Interviewer: A phenylalanine sits on one of this target's helices, with arginines close by. The target is the UPF0102 protein AL1_13060 from Rikenellaceae, or possibly one domain of it, and the binder is a 72-residue minibinder.

The target sequence is MTAAAETGRAGERAATEYLRRAGYEICALNWRQGRYELDIVACREGVLHFVEVKTRRSGSLTPPEAAATQRKFRALSRAAACYLRTVGWEGEVQFDLAAAEAAADGSVRVELIENALEYNW

The starting binder is MTKEEFDEKFKERIKEFEKSLDKSLPIAEKIELFEDFFFKLIDENKKEIENISKQDLFKIILKNLIAFMKRQ

Predicted structure:
Amino acid sequence: MTAAAETGRAGERAATEYLRRAGYEICALNWRQGRYELDIVACREGVLHFVEVKTRRSGSLTPPEAAATQRKFRALSRAAACYLRTVGWEGEVQFDLAAAEAAADGSVRVELIENALEYNW
Amino acid sequence: MTKEEFDEKFKERIKEFEKSLDKSLPIAEKIELFEDFFFKLIDENKKEIENISKQDLFKIILKNLIAFMKRQ
């Protein structure tokens, strides 16, 4: 429980740092409004990016279920719509995945996968 | 199909959904019902939209959801 929470926070911090180094402006971190949650909202070159962070320990990999993927996709779309309405963004948007891998030595590697929506319906 | 083609094809279905919607419902519930309806439209028409990328389809869903929210 505590270790899993620390791993998730480390992944989110690493993803945020990765985005900053890559020239993104961070608009929101762990944005919440009611039931709506967004991991990272970042902007670069006039595009607003909703970045989902998936953190795992080295050697652990579990593919998502199709039904679970759709539920996550719907939750993300509702949260994104709420955010965009709140801030009045009318420009281009994109959904990305930050795959964070936590190593035993405490280091975290991040791979940004742009346009990474897994959705089967 | 384009966003405009999608909107034209389904505008009566969307209009009918909104007419049947209980306007007194909390906005969060209206959003869930609209999304349920919208994903059902997509599922029923998979063949006609199979050439749309997942990212483009997501943008279509998002723009329609925002427009719905503005009308409420």

How do they meet?

Designer: Every structure and effect here is a prediction, with no binding measurements behind it. The binder's second and third helices lie against the target, around that phenylalanine, F73. The second brings acidic side chains to the target's R74 and R78, while the third offers mostly hydrophobic ones to F73, A81, L84 and F95. Each design is compared with the baseline, the best design so far, which changes only when a swap improves on it.

Interviewer: What does I31->T do in the binder's second helix?

Designer: It is predicted to be helpful, and this design becomes the baseline. Isoleucine rests against the target's R78, whereas threonine has no lasting contact. Nearby salt bridges rearrange: the binder's E35 and D36 leave R74 and gain the target's R35 and R78 respectively, while the binder's D43 takes up R74. The benefit may come from that new pairing.

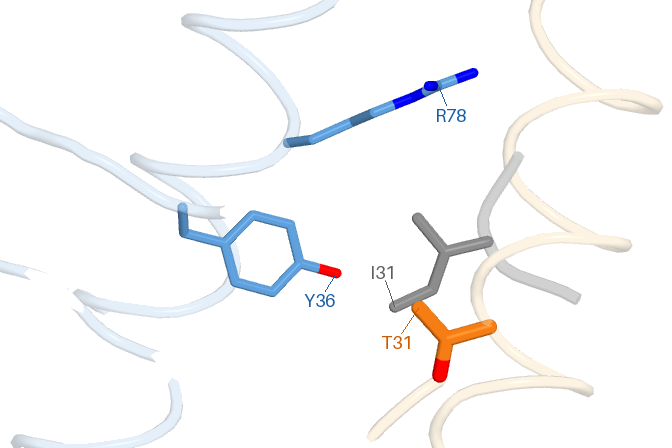
I31->T beside the target's Y36 and R78, with the old side chain in gray, the new one in orange and target residues in blue. Each close-up shows one of several predicted models, with close polar atoms joined by dashes; the text follows the consensus of the predictions, so the two can differ.

Interviewer: And K70->R, in the binder's third helix?

Designer: That swap is predicted to be harmless, with no real gain, so the baseline keeps lysine. Both side chains touch the target's R85 and form a salt bridge with its E90. Arginine also brings its positive charge close to that of R85, but the preserved bridge may matter more.

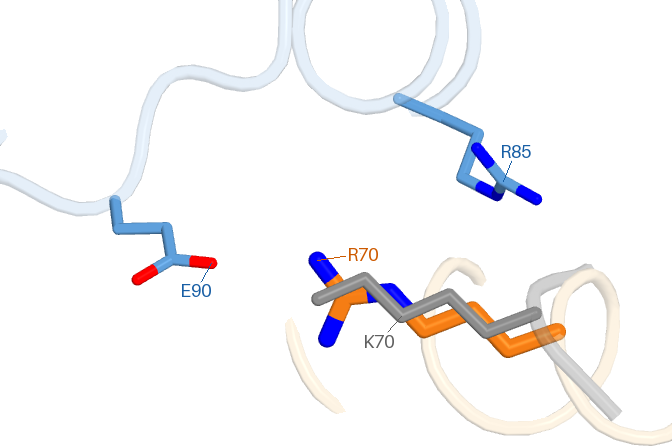
K70->R with the target's R85 and E90.

Interviewer: What happens with D43->A in the second helix?

Designer: The design is predicted to suffer: the swap is harmful. Aspartate hydrogen-bonds to the target's Q70 and pairs with R74, and alanine can do neither. The binder's D36 moves from R78 back to R74, which suggests that D43 helps organize the neighboring charges too.

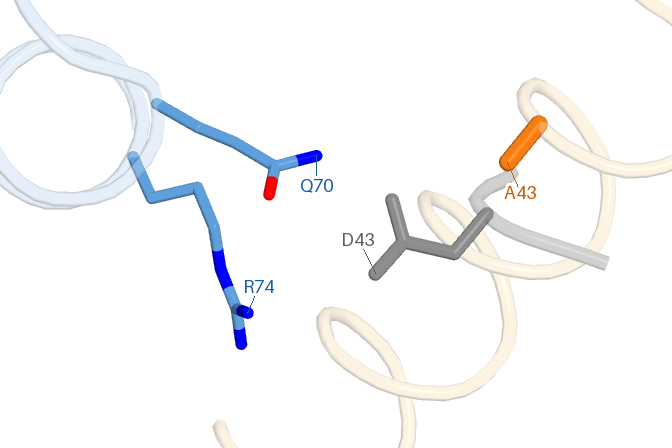
D43->A with the target's Q70 and R74.

Interviewer: How does F39->W fare, one turn back along that helix?

Designer: It is predicted to be harmful. The baseline's phenylalanine lies against the target's R74, and tryptophan keeps that contact while reaching F73 and Y119. However, the binder's F58 loses the target's S77, and its K54 loses L117. The larger ring may make room for itself at its neighbors' expense.

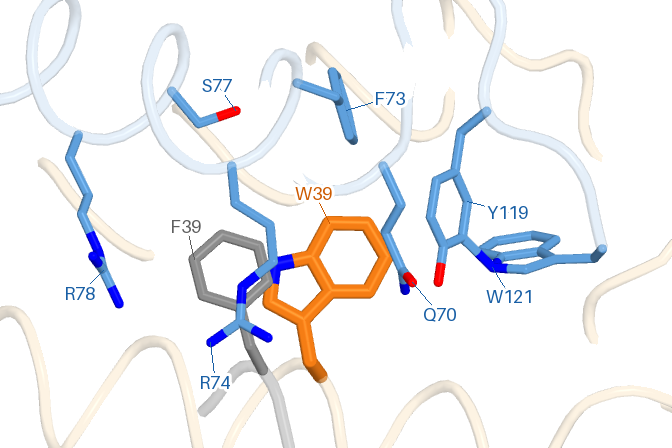
F39->W among the target's Q70, F73, R74, S77, R78, Y119 and W121.

Interviewer: What about F39->Y?

Designer: This one is predicted to be very harmful. No reliable bound arrangement emerges, so there are no new contacts to compare with phenylalanine's hold on the target's R74. Tyrosine adds only a hydroxyl, which might lack room or a hydrogen-bond partner here, but that is conjecture.

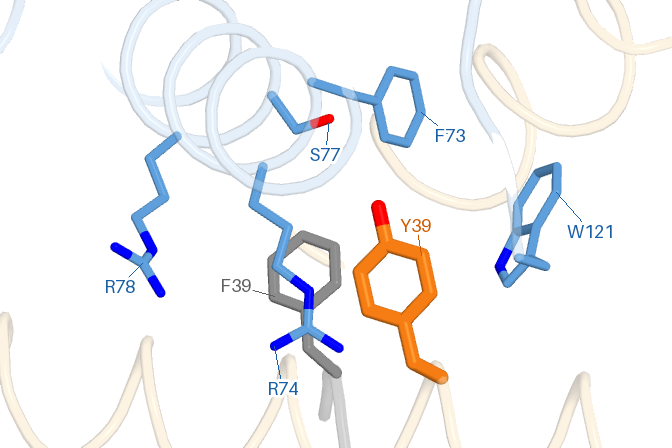
F39->Y with the target's F73, R74, S77, R78 and W121.

Interviewer: And F39->K?

Designer: Lysine is predicted to be severely harmful. It touches the target's W121 instead of R74, and the binder shifts position, breaking the salt bridges from its E35 to R35, D36 to R78 and D43 to R74. A positive charge probably sits poorly among the target's arginines. The baseline keeps F39, whose moderately sized, nonpolar ring seems to suit the spot.

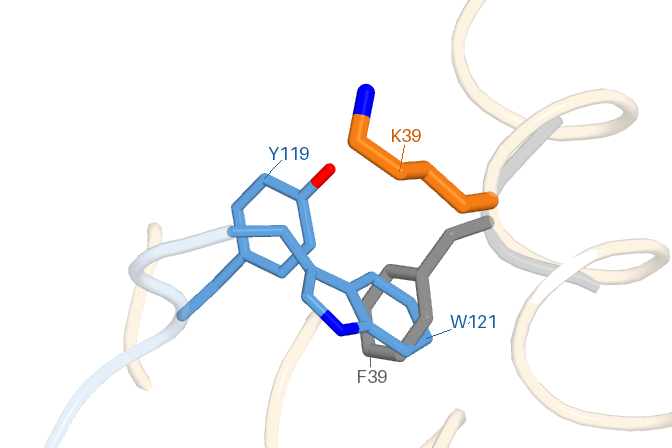
F39->K near the target's Y119 and W121, with the old binder laid onto the new pose.

Interviewer: What comes of L57->F in the third helix?

Designer: The swap is predicted to be harmful. Leucine only grazes the target's F73, while phenylalanine settles against F73, Y119 and W121. Meanwhile, the binder's E35 and D43 lose their salt bridges to R35 and R74. The added aromatic contact apparently does not repay what is disturbed elsewhere.

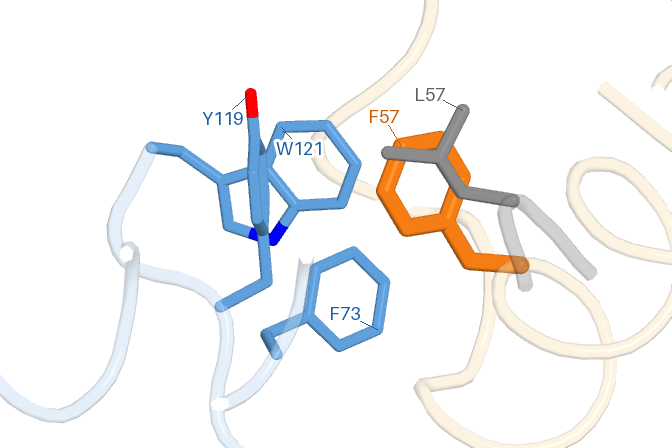
L57->F with the target's F73, Y119 and W121.

Interviewer: And I66->F, farther along the same helix?

Designer: It too is predicted to be harmful. Isoleucine fits against the target's A81 and L84. Phenylalanine keeps L84 but trades A81 for R85 and E90, and the binder's K70 loses touch with R85. A compact aliphatic group seems a better match than a ring that intrudes on charged neighbors.

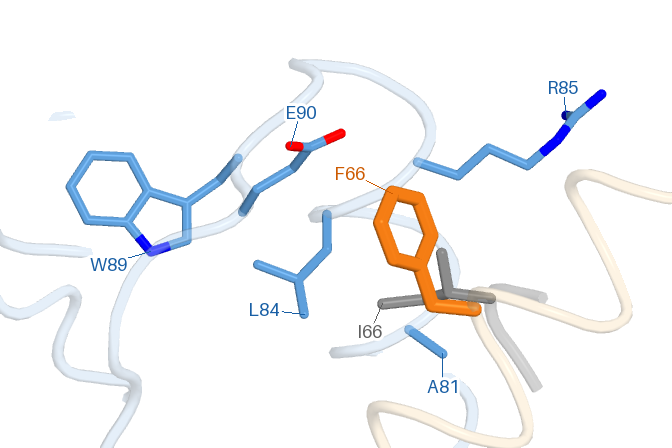
I66->F with the target's A81, L84, R85, W89 and E90.

Interviewer: How does the design respond to K70->F?

Designer: That is predicted to be highly harmful. The salt bridge to the target's E90 disappears, and the ring only brushes R85. Since arginine is tolerated here and phenylalanine is not, the position appears to need a positive charge that can reach E90.

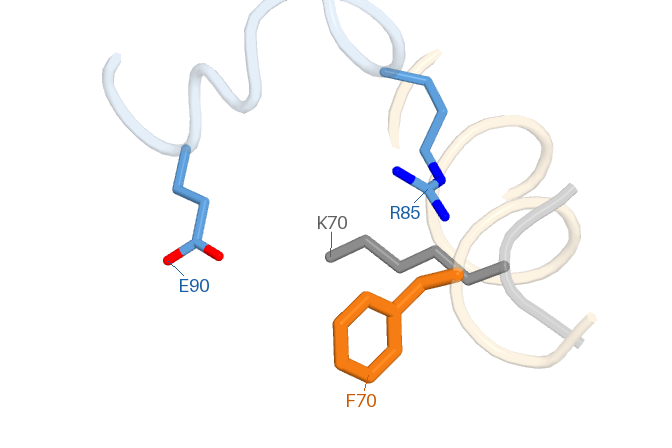
K70->F with the target's R85 and E90.

Interviewer: What does T31->V do?

Designer: Valine is predicted to be harmful. It touches the target's R78, which threonine does not, much as the original isoleucine does. The binder's D36 again pairs with R74, and the bridges from its E35 to R35 and D43 to R74 are lost. Valine and threonine are similar in shape, so polarity, more than size, seems to distinguish the preferred residue.

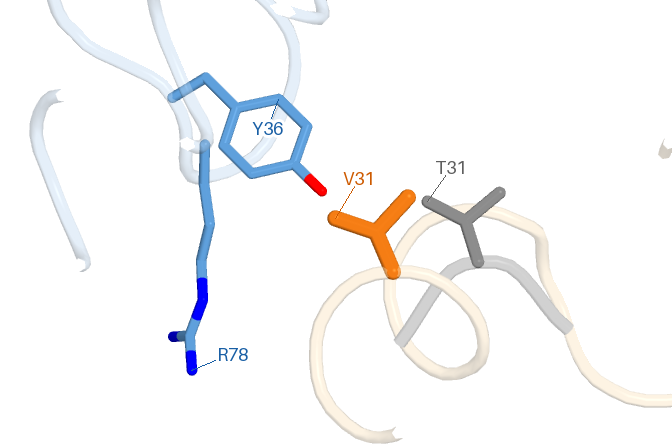
T31->V with the target's Y36 and R78.

Interviewer: And D43->N?

Designer: The change is predicted to be harmful. Asparagine holds neither the target's Q70 nor R74, and makes only a glancing contact with W121. As with alanine, the binder's D36 abandons R78 for R74. Asparagine is about the size of aspartate and can still hydrogen-bond, which points to the negative charge as the useful feature.

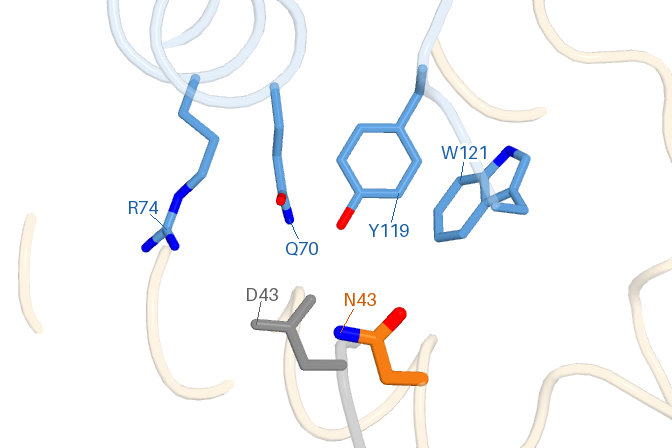
D43->N with the target's Q70, R74, Y119 and W121.

Interviewer: What about Q55->L, early in the third helix?

Designer: It is predicted to be very harmful. In the baseline, glutamine lies against the target's N115 and hydrogen-bonds to it, with a backbone hydrogen bond to E118 as well. With leucine, the binder cannot be placed with any confidence. Leucine's side chain cannot hydrogen-bond, so a lost polar anchor is a plausible cause.

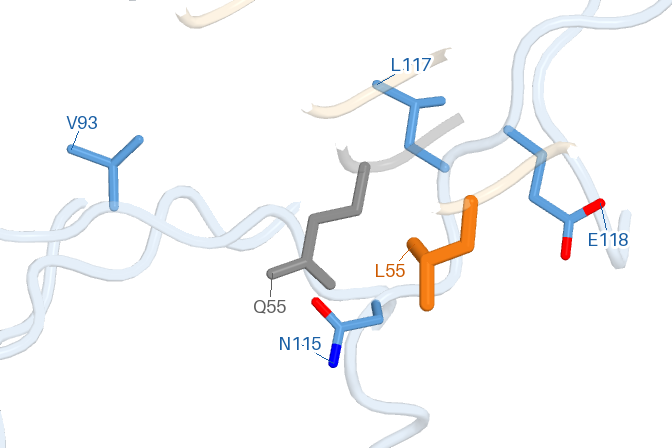
Q55->L with the target's V93, N115, L117 and E118.

Interviewer: And next door, K54->L?

Designer: Here the swap is predicted to be helpful, giving a new baseline that carries T31 and L54. Lysine touches the target's L117 and W121 without forming a salt bridge. Leucine keeps both, adds contact with E118 and gains a backbone hydrogen bond to it. A nonpolar side chain probably suits those hydrophobic neighbors better and lets the backbone settle.

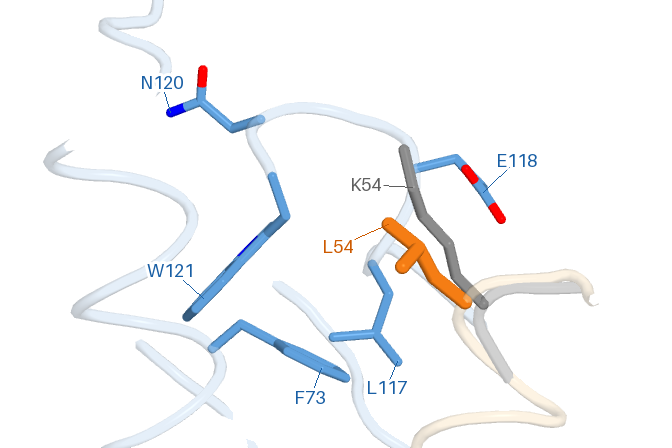
K54->L with the target's F73, L117, E118, N120 and W121.

Interviewer: From there, what does L54->R do?

Designer: Arginine is predicted to be harmful, so leucine stays. It still touches the target's L117 and E118, but loses W121 and the backbone hydrogen bond, and no salt bridge to E118 appears. Both long, positive side chains fare worse than leucine here, consistent with a preference for hydrophobic packing.

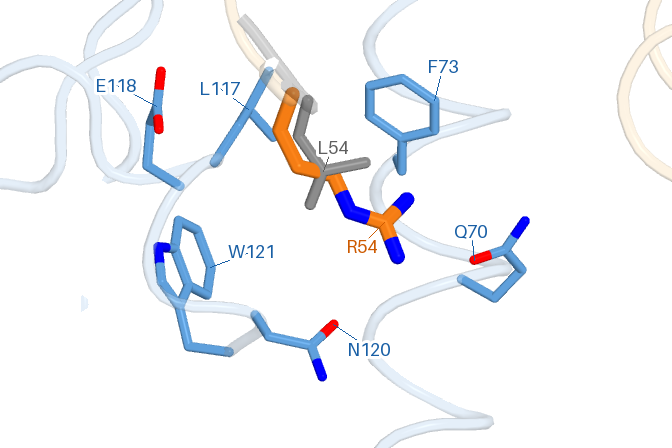
L54->R with the target's Q70, F73, L117, E118, N120 and W121.

Interviewer: How about F58->L, a turn farther on?

Designer: That swap is predicted to be severely harmful. Phenylalanine nestles among the target's F50, F73, L76, S77, A80 and L117. Leucine keeps only F73 from that set, though it picks up F95, and the binder's L54 loses its backbone hydrogen bond to E118. Being hydrophobic is apparently not enough, as this pocket seems to need the ring's reach and volume.

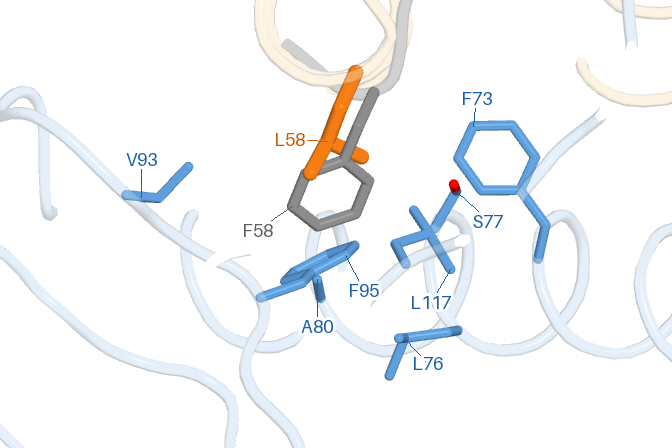
F58->L among the target's F73, L76, S77, A80, V93, F95 and L117.

Interviewer: What happens with E35->I in the second helix?

Designer: It is predicted to be very helpful, and the design becomes the baseline. Glutamate forms salt bridges with the target's R35 and R78 and a hydrogen bond with Y36. Isoleucine gives those up and lies against R78 and A81. The binder's E32 takes over the bond to Y36, and its I27 and A28 reach R85, although a few third-helix contacts drop away. An arginine has a hydrocarbon stem as well as a charged tip, and covering that stem and the nearby alanine may be worth more than the bridges.

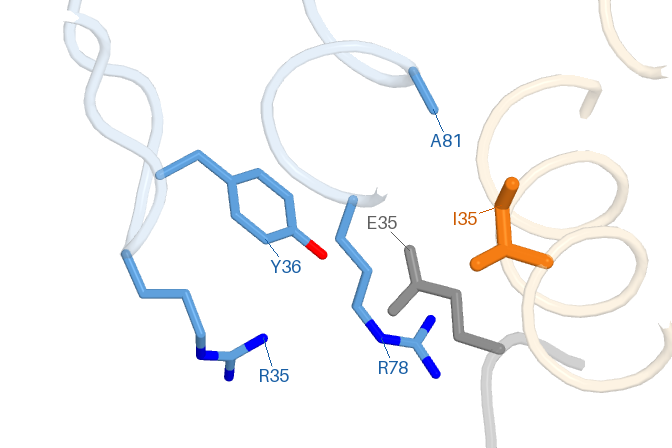
E35->I with the target's R35, Y36, R78 and A81.

Interviewer: Which design is best overall?

Designer: The one carrying I31->T/E35->I/K54->L. It is predicted to be much better than the start, with a confidently modelled interface.

Its sequence is MTKEEFDEKFKERIKEFEKSLDKSLPIAEKTELFIDFFFKLIDENKKEIENISLQDLFKIILKNLIAFMKRQ

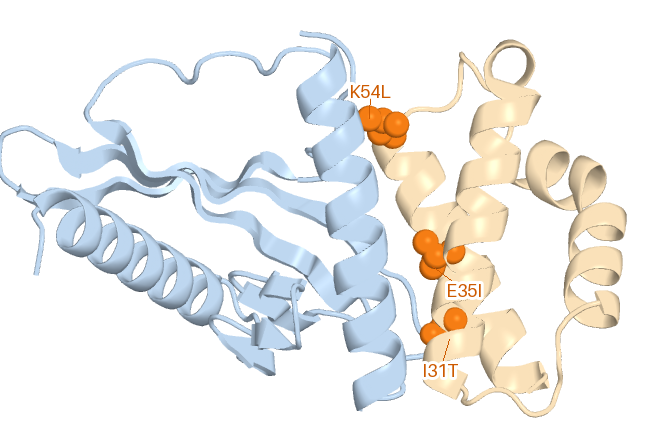
The final complex, with the target in pale blue, the binder in pale orange and side chains that differ from the start as orange spheres.

Interviewer: So what does this target want from a binder?

Designer: The predictions favor a well-fitted hydrophobic center. The binder's F58 fills the pocket lined by the target's F50, F73, L76, A80 and F95, while F39 lies along F73, R74, S77 and R78. Both do best as phenylalanine among the variants tried. Aliphatic side chains suit the surrounding binder positions: isoleucine at 35 against R78 and A81, leucine at 54 and 57 by F73, and isoleucine at 66 against L84.

Around that center, they favor specific polar residues on the binder: an acid at 43 for the target's R74, glutamine at 55 for the F95 backbone and N115, and lysine or arginine at 70 near E90. Threonine is preferred at 31, where it ends up touching R85. The binder's E32 and D36 pair with R78, though neither is swapped.

The predictions argue against shrinking F58, adding bulk or polarity at 39, putting rings at 57, 66 or 70, placing a positive charge at 54, and removing the charge at 43 or the amide at 55. Extra contacts are worth having only if the rest of the interface can accommodate them.